Side-chain substitutions in a minibinder against a Rap1a domain protein

The target is a Rap1a immunity protein domain-containing protein from Burkholderiaceae.

Target sequence: MSESEWDSVLTHIDSGNAAWVALVPKLAAGTDGGNSEDLGIGLAYALPKNPKAVLQAIDPDNGPVLGVSRVCSAPFIEDTVKDIPAYIKRAKVALSKVRDPSLQDVKKACLAELAKP

Starting binder sequence: MSKKEAEKLRELLISMLKTIAKRAKIKKAMKKYGVTLEDMIELANEAMGKAKTSDKAAEYLSYMLDIAFFPENYKEVKKELMKAMA

Here is the predicted structure of the unmutated complex.
Amino acid sequence: MSESEWDSVLTHIDSGNAAWVALVPKLAAGTDGGNSEDLGIGLAYALPKNPKAVLQAIDPDNGPVLGVSRVCSAPFIEDTVKDIPAYIKRAKVALSKVRDPSLQDVKKACLAELAKP
Amino acid sequence: MSKKEAEKLRELLISMLKTIAKRAKIKKAMKKYGVTLEDMIELANEAMGKAKTSDKAAEYLSYMLDIAFFPENYKEVKKELMKAMA
């Protein structure tokens, strides 16, 4: 798998595209180490753009890569997001709009993680 | 979706199928249920050739990964994929 092919996938995920975000758990199962880590960061990028899709893609069975503590902790590598507090505000606002009853438990967990100092 | 992007996604899928098929649990299931890597690659090529949009590409990738991880479900999932491609 080339870097060019993987970057294309990450771009779709980062955009918050619902079909690509929904694919993330299966992509994580089919990839290894460093590429898997990119997927959790991709969900974090998508979170303010499509919070419903991201909440659905959070995978407690793969906690280190796709769990709430990873996805909802603003896990960005240095200089990739300039203003982390602004990102957190946008993510909280986006999450507040998610009304699907099936997602309220994971939404609450994600908001709690974003609130950590 | 450009022809170049579609080719990249097809090659990505084929690469993933080859890697998944090497796992011991998957290899055993493939043998037990009579599913070959050639079967999966042929279906992947057909599906990705019909994926006209990025959203369809993601959908078909999802079906193909279901087949790769669960060869015992090959016939059932292939049927759903063919219906989605129609």

All structures and binding effects described here are computed rather than measured, and may be mistaken.

1. The first mutant has isoleucine in place of Leu61 and threonine in place of Phe69, both in binder helix 4. Against the starting design, the predicted advantage goes to the mutant, which becomes the reference, the best design so far and the basis for further mutation. Ile61 rests on target Trp20 and Leu23 as leucine does, while Thr69 gives up most of the ring's contact with target Ala29 and Gly30. Binder Leu65 newly reaches target Leu27, which may help, but neither mutation can be credited alone.

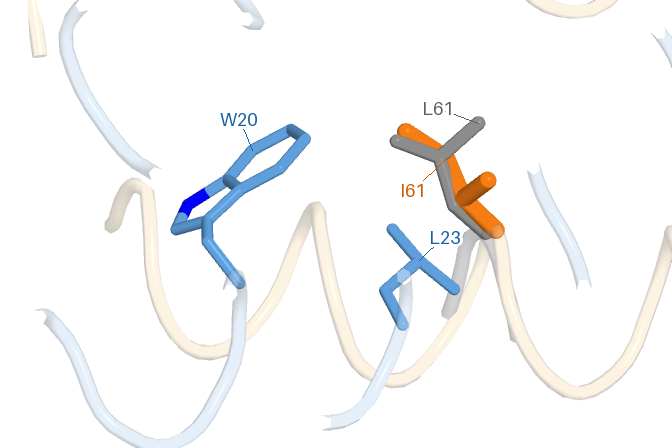
Isoleucine (orange) in place of Leu61 (gray), with target Trp20 and Leu23 in blue. Throughout, dashed lines are the polar contacts of just the one model drawn; the text follows the consensus of the predictions, so the two can differ.

2. According to the prediction, glycine in place of Ile61 makes the binder far worse at holding the target. Glycine loses target Trp20 and only grazes Leu23, probably leaving this hydrophobic patch uncovered, and it may also loosen the helix. Ile61 stays.

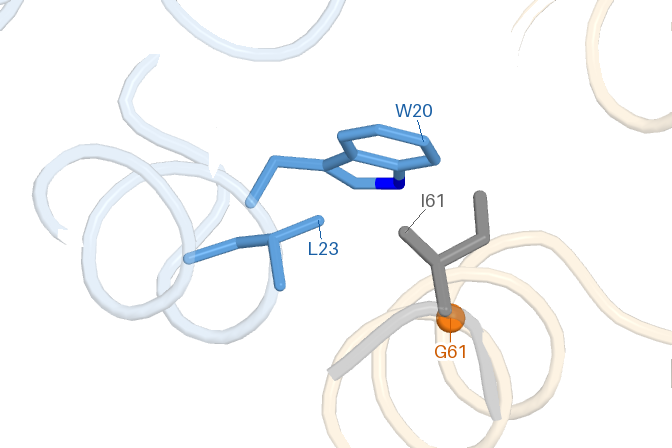
Glycine in place of Ile61, beside target Trp20 and Leu23.

3. With lysine in place of Ser15 and proline in place of Ile20, both in helix 1, the mutant is predicted to perform far worse than the reference. Ser15 hydrogen-bonds to the backbone of target Met1, and Ile20 lies against target Ala29 and Gly30. The mutant cannot be placed reliably on the target. Proline may disrupt the helix, or lysine may crowd a site that fits serine.

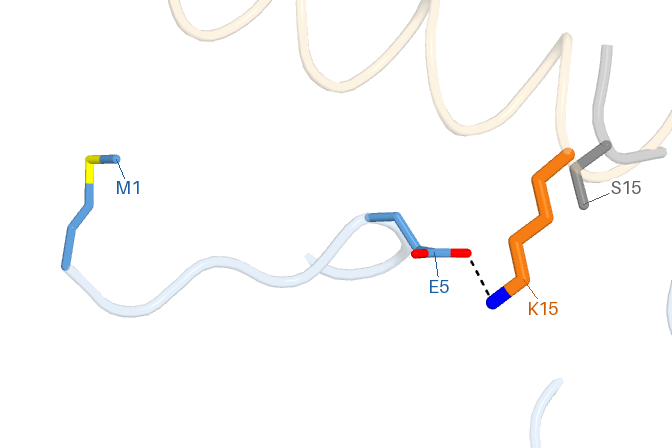
Lysine in place of Ser15, beside target Met1 and Glu5.

4. Arginine in place of Lys8, with leucine in place of Ile20, leaves the predicted advantage with the reference. In helix 1, Arg8 lies against target Glu5 as lysine does, but Leu20 keeps only target Gly30 and loses Ala29. Binder Ser15 also parts from target Met1. These losses plausibly explain the decline, though either mutation could be responsible.

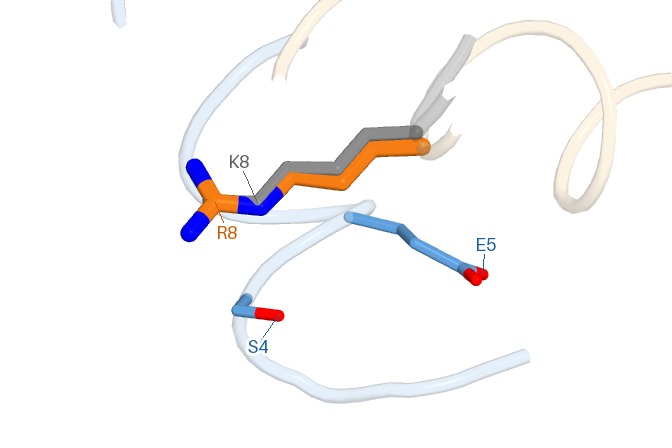
Arginine in place of Lys8, near target Ser4 and Glu5.

5. Histidine in place of Leu12 and glutamine in place of Leu65 are predicted to make the binder far worse at holding the target. In the reference, Leu12 sits among target Met1, Glu5, Trp6 and Val9, while Leu65 meets target Lys26 and Leu27. No dependable complex emerges for the mutant, suggesting that at least one of these sites needs a nonpolar side chain.

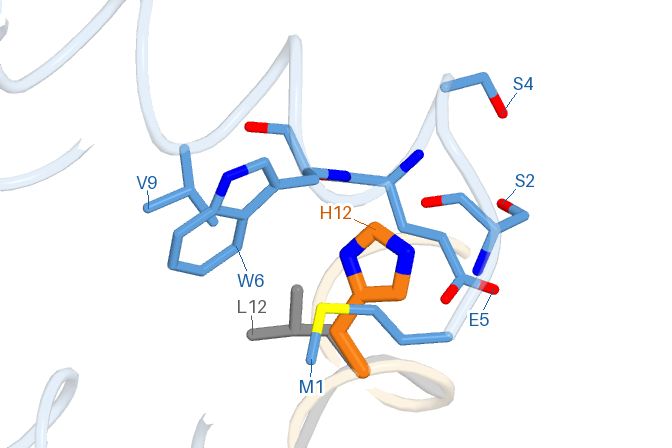
Histidine in place of Leu12, overlaid on the reference pose near target Met1, Glu5, Trp6 and Val9.

6. The mutant with valine in place of Ile61 performs far worse than the reference in the prediction. Shorter by one carbon, valine keeps target Leu23 but no longer reaches Trp20. Binder Ser54 gains hydrogen bonds to target His12 and Trp20, while binder Ser15 loses its bond to target Met1. Together with the glycine result, this suggests that position 61 must span both Trp20 and Leu23.

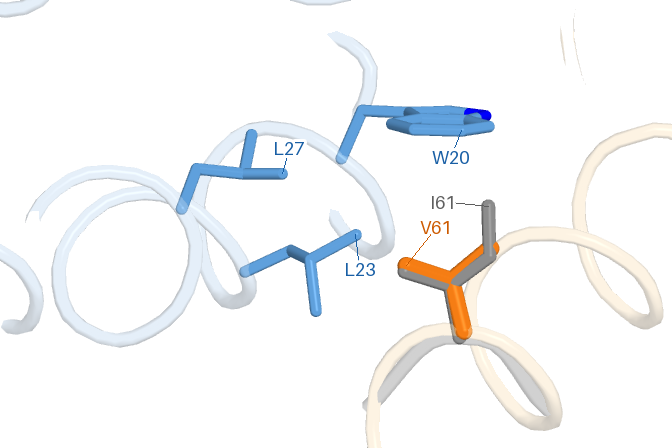
Valine in place of Ile61, with target Trp20, Leu23 and Leu27.

7. Phenylalanine in place of Leu12 gives the mutant the predicted advantage. The ring keeps target Met1, Trp6 and Val9 and exchanges target Glu5 for Leu27, so it probably fills this hydrophobic hollow more completely. Binder Glu5 also gains a hydrogen bond to target Ser8. This mutant becomes the reference.

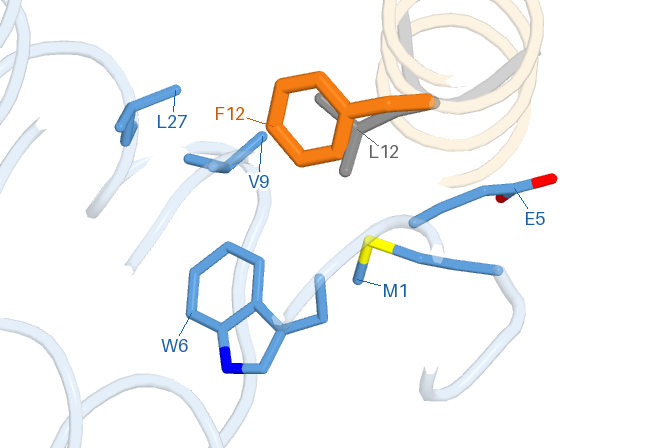
Phenylalanine in place of Leu12, among target Met1, Glu5, Trp6, Val9 and Leu27.

8. According to the prediction, glutamate in place of Lys8 makes the binder neither better nor worse at holding the target. A hydrogen bond to target Ser4 gives way to contact with target Glu5, and binder Glu5 loses its bond to target Ser8. These polar links appear to contribute little. Lys8 is retained.

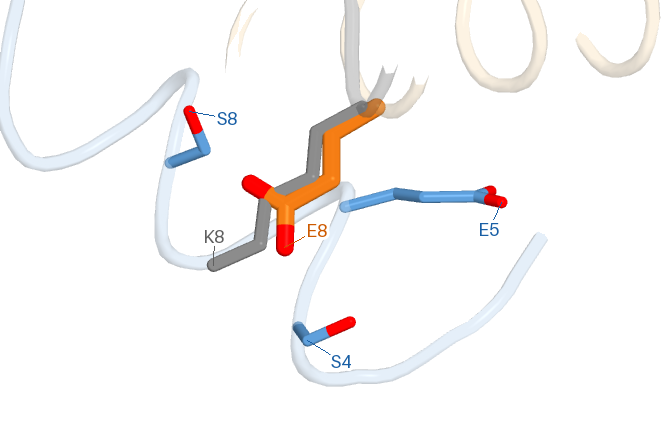
Glutamate in place of Lys8, near target Ser4, Glu5 and Ser8.

9. With glycine in place of Phe12 and tyrosine in place of Asp66, predicted performance falls far below that of the reference. Glycine removes the ring from the hydrophobic hollow, and tyrosine removes the charge that pairs with target Lys26 in a salt bridge. Either loss could be costly, but the mutant's placement is too uncertain to interpret.

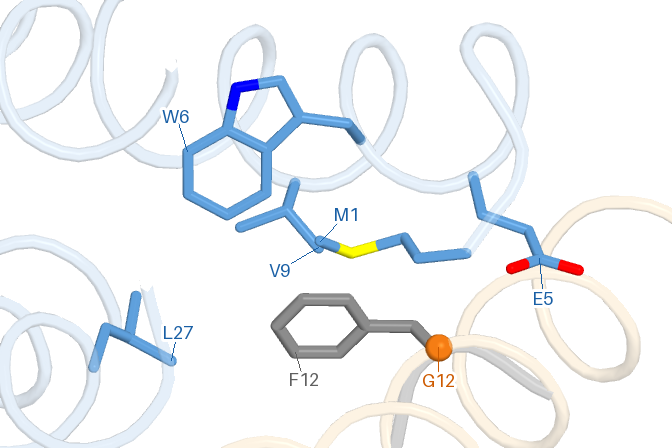
Glycine in place of Phe12, overlaid on the reference pose near target Met1, Trp6, Val9 and Leu27.

10. Leucine in place of Glu5 and phenylalanine in place of Thr19, toward opposite ends of binder helix 1, yield a predicted tie. Leu5 leans on target His12 where glutamate hydrogen-bonds to Ser8 and His12, and Phe19 covers target Gly30, which threonine only brushes. The added nonpolar contact may simply offset the lost bonds. The reference stands.

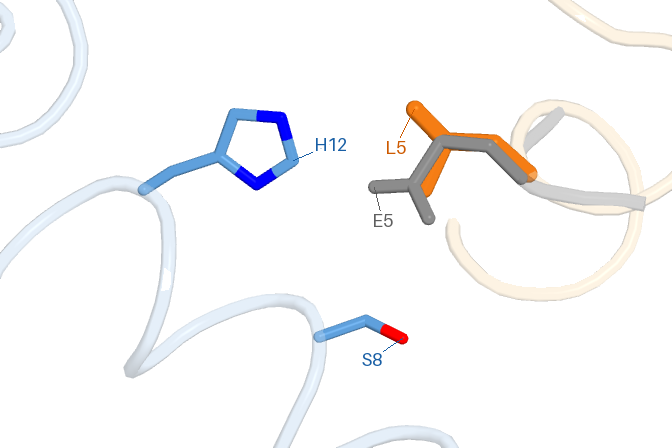
Leucine in place of binder Glu5, beside target Ser8 and His12.

11. Leucine in place of Glu11 and methionine in place of Ser62 leave the binder's predicted hold about the same. Leu11, in helix 1, replaces a like-charge approach to target Glu5 with neutral contact. Met62, in helix 4, trades a hydrogen bond to target Lys26 for packing against Leu23 and Lys26. Gains and losses may cancel, and neither mutation is kept.

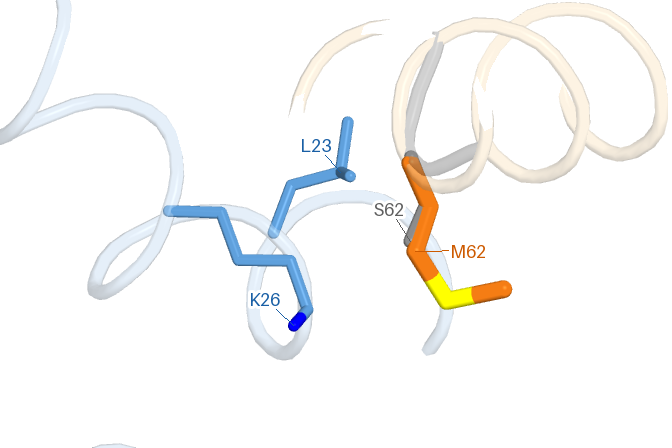
Methionine in place of Ser62, beside target Leu23 and Lys26.

12. The mutant with phenylalanine in place of Arg23 is predicted to perform on par with the reference. From the loop after helix 1, arginine hydrogen-bonds to the backbone of target Ala29, which the ring scarcely reaches. The bond therefore seems dispensable, although Arg23 remains.

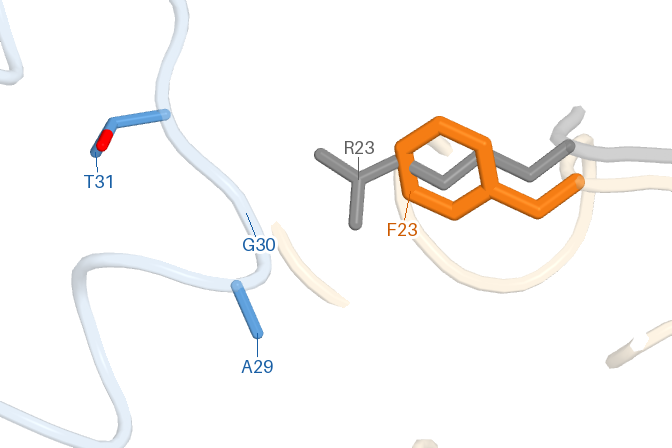
Phenylalanine in place of Arg23, near target Ala29, Gly30 and Thr31.

13. With alanine in place of Leu9, the predicted advantage goes to the reference. Leucine extends from helix 1 onto target Trp20, whereas alanine makes no lasting contact. Binder Glu5 also loses its bonds to target Ser8 and His12. New contacts from binder Ser54 and Asp55 do not compensate, suggesting that position 9 needs enough length to reach Trp20.

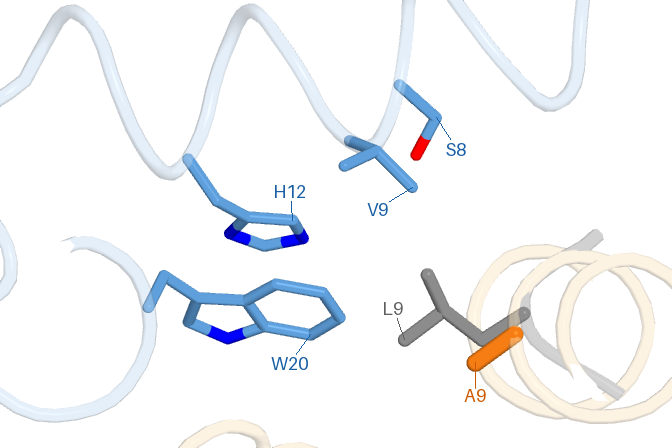
Alanine in place of Leu9, with target Ser8, Val9, His12 and Trp20.

14. According to the prediction, leucine in place of Met16 and lysine in place of Asp39 make the binder no better or worse at holding the target. In helix 1, Leu16 keeps methionine's contact with target Gly30 but loses Leu27. Position 39, in helix 3, has no persistent target contact with either charge. Neither mutation is carried forward.

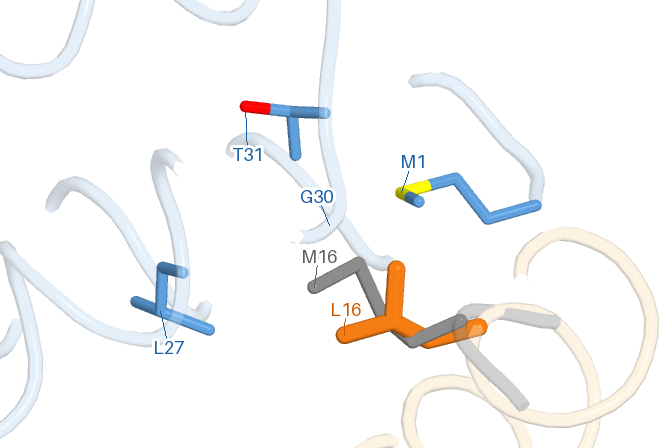
Leucine in place of Met16, with target Met1, Leu27, Gly30 and Thr31.

15. Leucine in place of Met16, now alone, performs on par with the reference in the prediction. Target Leu27 is again lost and Gly30 kept. The tolerance of leucine thus appears to owe nothing to compensation from position 39. Met16 stays.

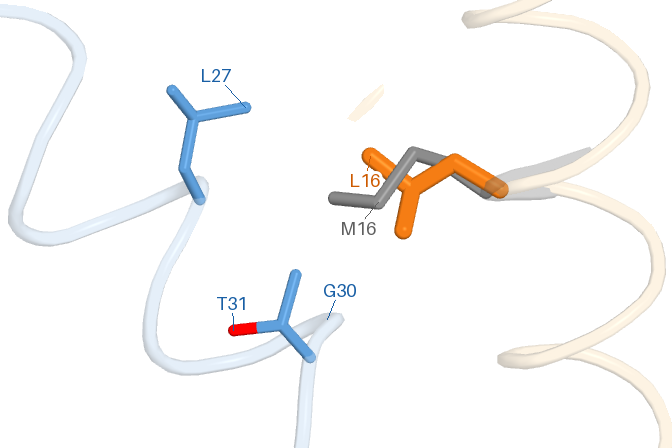
Leucine in place of Met16, beside target Leu27, Gly30 and Thr31.

16. Lysine in place of Glu11, with proline in place of Ala24, gives the predicted advantage to the mutant, which becomes the reference. Lys11 lies against target Glu5, putting a positive charge where there was likely repulsion, and binder Thr19 settles onto target Gly30. Position 24 makes no stable target contact before or after, but proline may suit the start of helix 2. Charge complementarity is a plausible explanation, although the pair does not isolate it, and removing the same repulsion in mutant 11 gives only a tie.

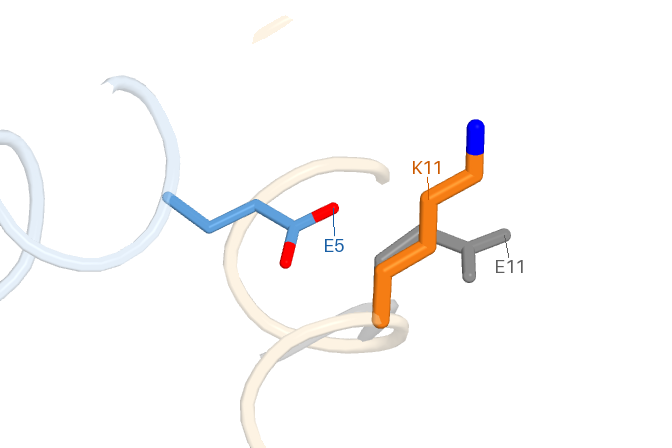
Lysine in place of Glu11, beside target Glu5.

17. Lysine in place of Leu9 and phenylalanine in place of Thr69 are predicted to make the binder better at holding the target. Lys9 keeps the contact with target Trp20, presumably through its long aliphatic stem, and adds hydrogen bonds to target Ser8 and His12. Phe69, the starting residue, covers target Ala29 and Gly30 where threonine only skims Ala29. Together these apparently outweigh losses elsewhere, including the bond from binder Glu5 to target His12. Both mutations enter the reference, their separate shares unknown.

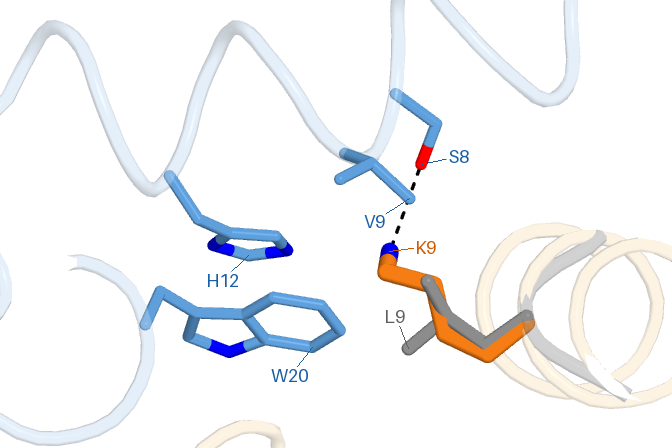
Lysine in place of Leu9, with target Ser8, Val9, His12 and Trp20.

18. With leucine in place of Ser54 and valine in place of Ala58, the mutant is predicted to perform far worse than the reference. In helix 4, the backbone of Ser54 hydrogen-bonds to target Trp20, and Ala58 fits against target Ala19 and Trp20. The mutant finds no trustworthy binding arrangement, perhaps because this close approach leaves no room for extra bulk at one or both positions.

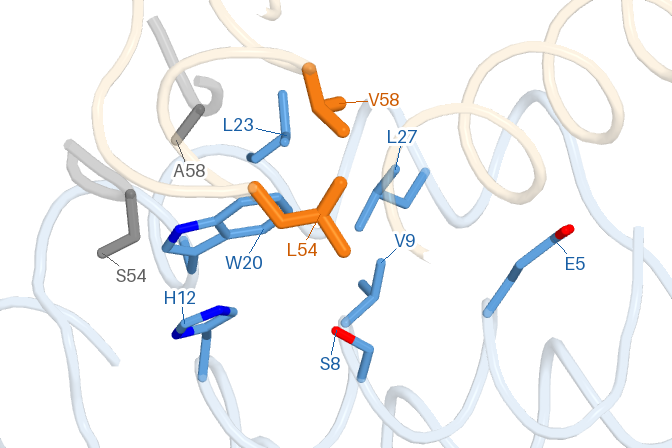
Leucine in place of Ser54 and valine in place of Ala58, overlaid on the reference pose with target His12, Trp20 and Leu23.

19. Tryptophan in place of Phe69 leaves the predicted advantage with the reference. The larger ring still covers target Ala29 and Gly30 and adds a hydrogen bond to the backbone of target Lys26, while binder Ser54 gains bonds to target His12 and Trp20. However, binder Ile20 and Asp55 lose contact with target Gly30 and Ala19, respectively. The bulk may shift the binder, but the contacts do not clearly explain the decline.

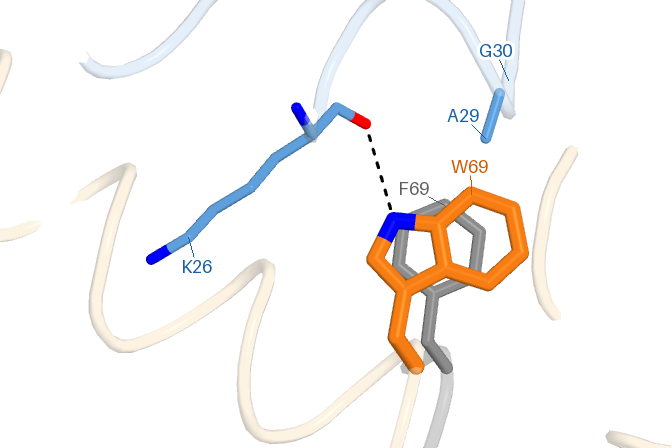
Tryptophan in place of Phe69, near target Lys26, Ala29 and Gly30.

The best design overall is mutant 17, which has a confidently modelled interface and is predicted to bind far better than the starting design. It differs from the start by Lys9, Lys11, Phe12, Pro24 and Ile61.

Final binder sequence: MSKKEAEKKRKFLISMLKTIAKRPKIKKAMKKYGVTLEDMIELANEAMGKAKTSDKAAEYISYMLDIAFFPENYKEVKKELMKAMA

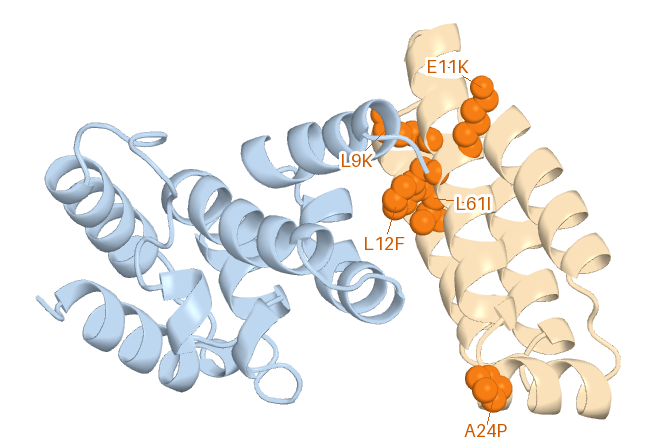
The final complex, with the target pale blue, the binder pale orange and side chains that differ from the start as orange spheres.

The predictions favor a binder whose helices 1 and 4 closely cover the target's hydrophobic surface. Single mutations give the clearest support to phenylalanine at position 12, among target Met1, Trp6, Val9 and Leu27; an aliphatic residue at 61 long enough to span target Trp20 and Leu23; and a side chain at 9 that also reaches Trp20. Paired mutations give less direct support to lysine at 9, lysine at 11 opposite target Glu5, small residues at 54 and 58, and phenylalanine at 69 over target Ala29 and Gly30. Binder positions 8, 16 and 23 tolerate the replacements tested singly.

The predictions disfavor shortening position 9 or 61 and enlarging 69 to tryptophan. From pairs alone, they also warn against polar residues at 12 and 65, proline at 20 with lysine at 15, and removing the Phe12 ring together with the Asp66 salt bridge. Extra hydrogen bonds do not rescue the mutants with valine at 61, alanine at 9 or tryptophan at 69, so a close nonpolar fit appears to be the first requirement for predicted binding to this target.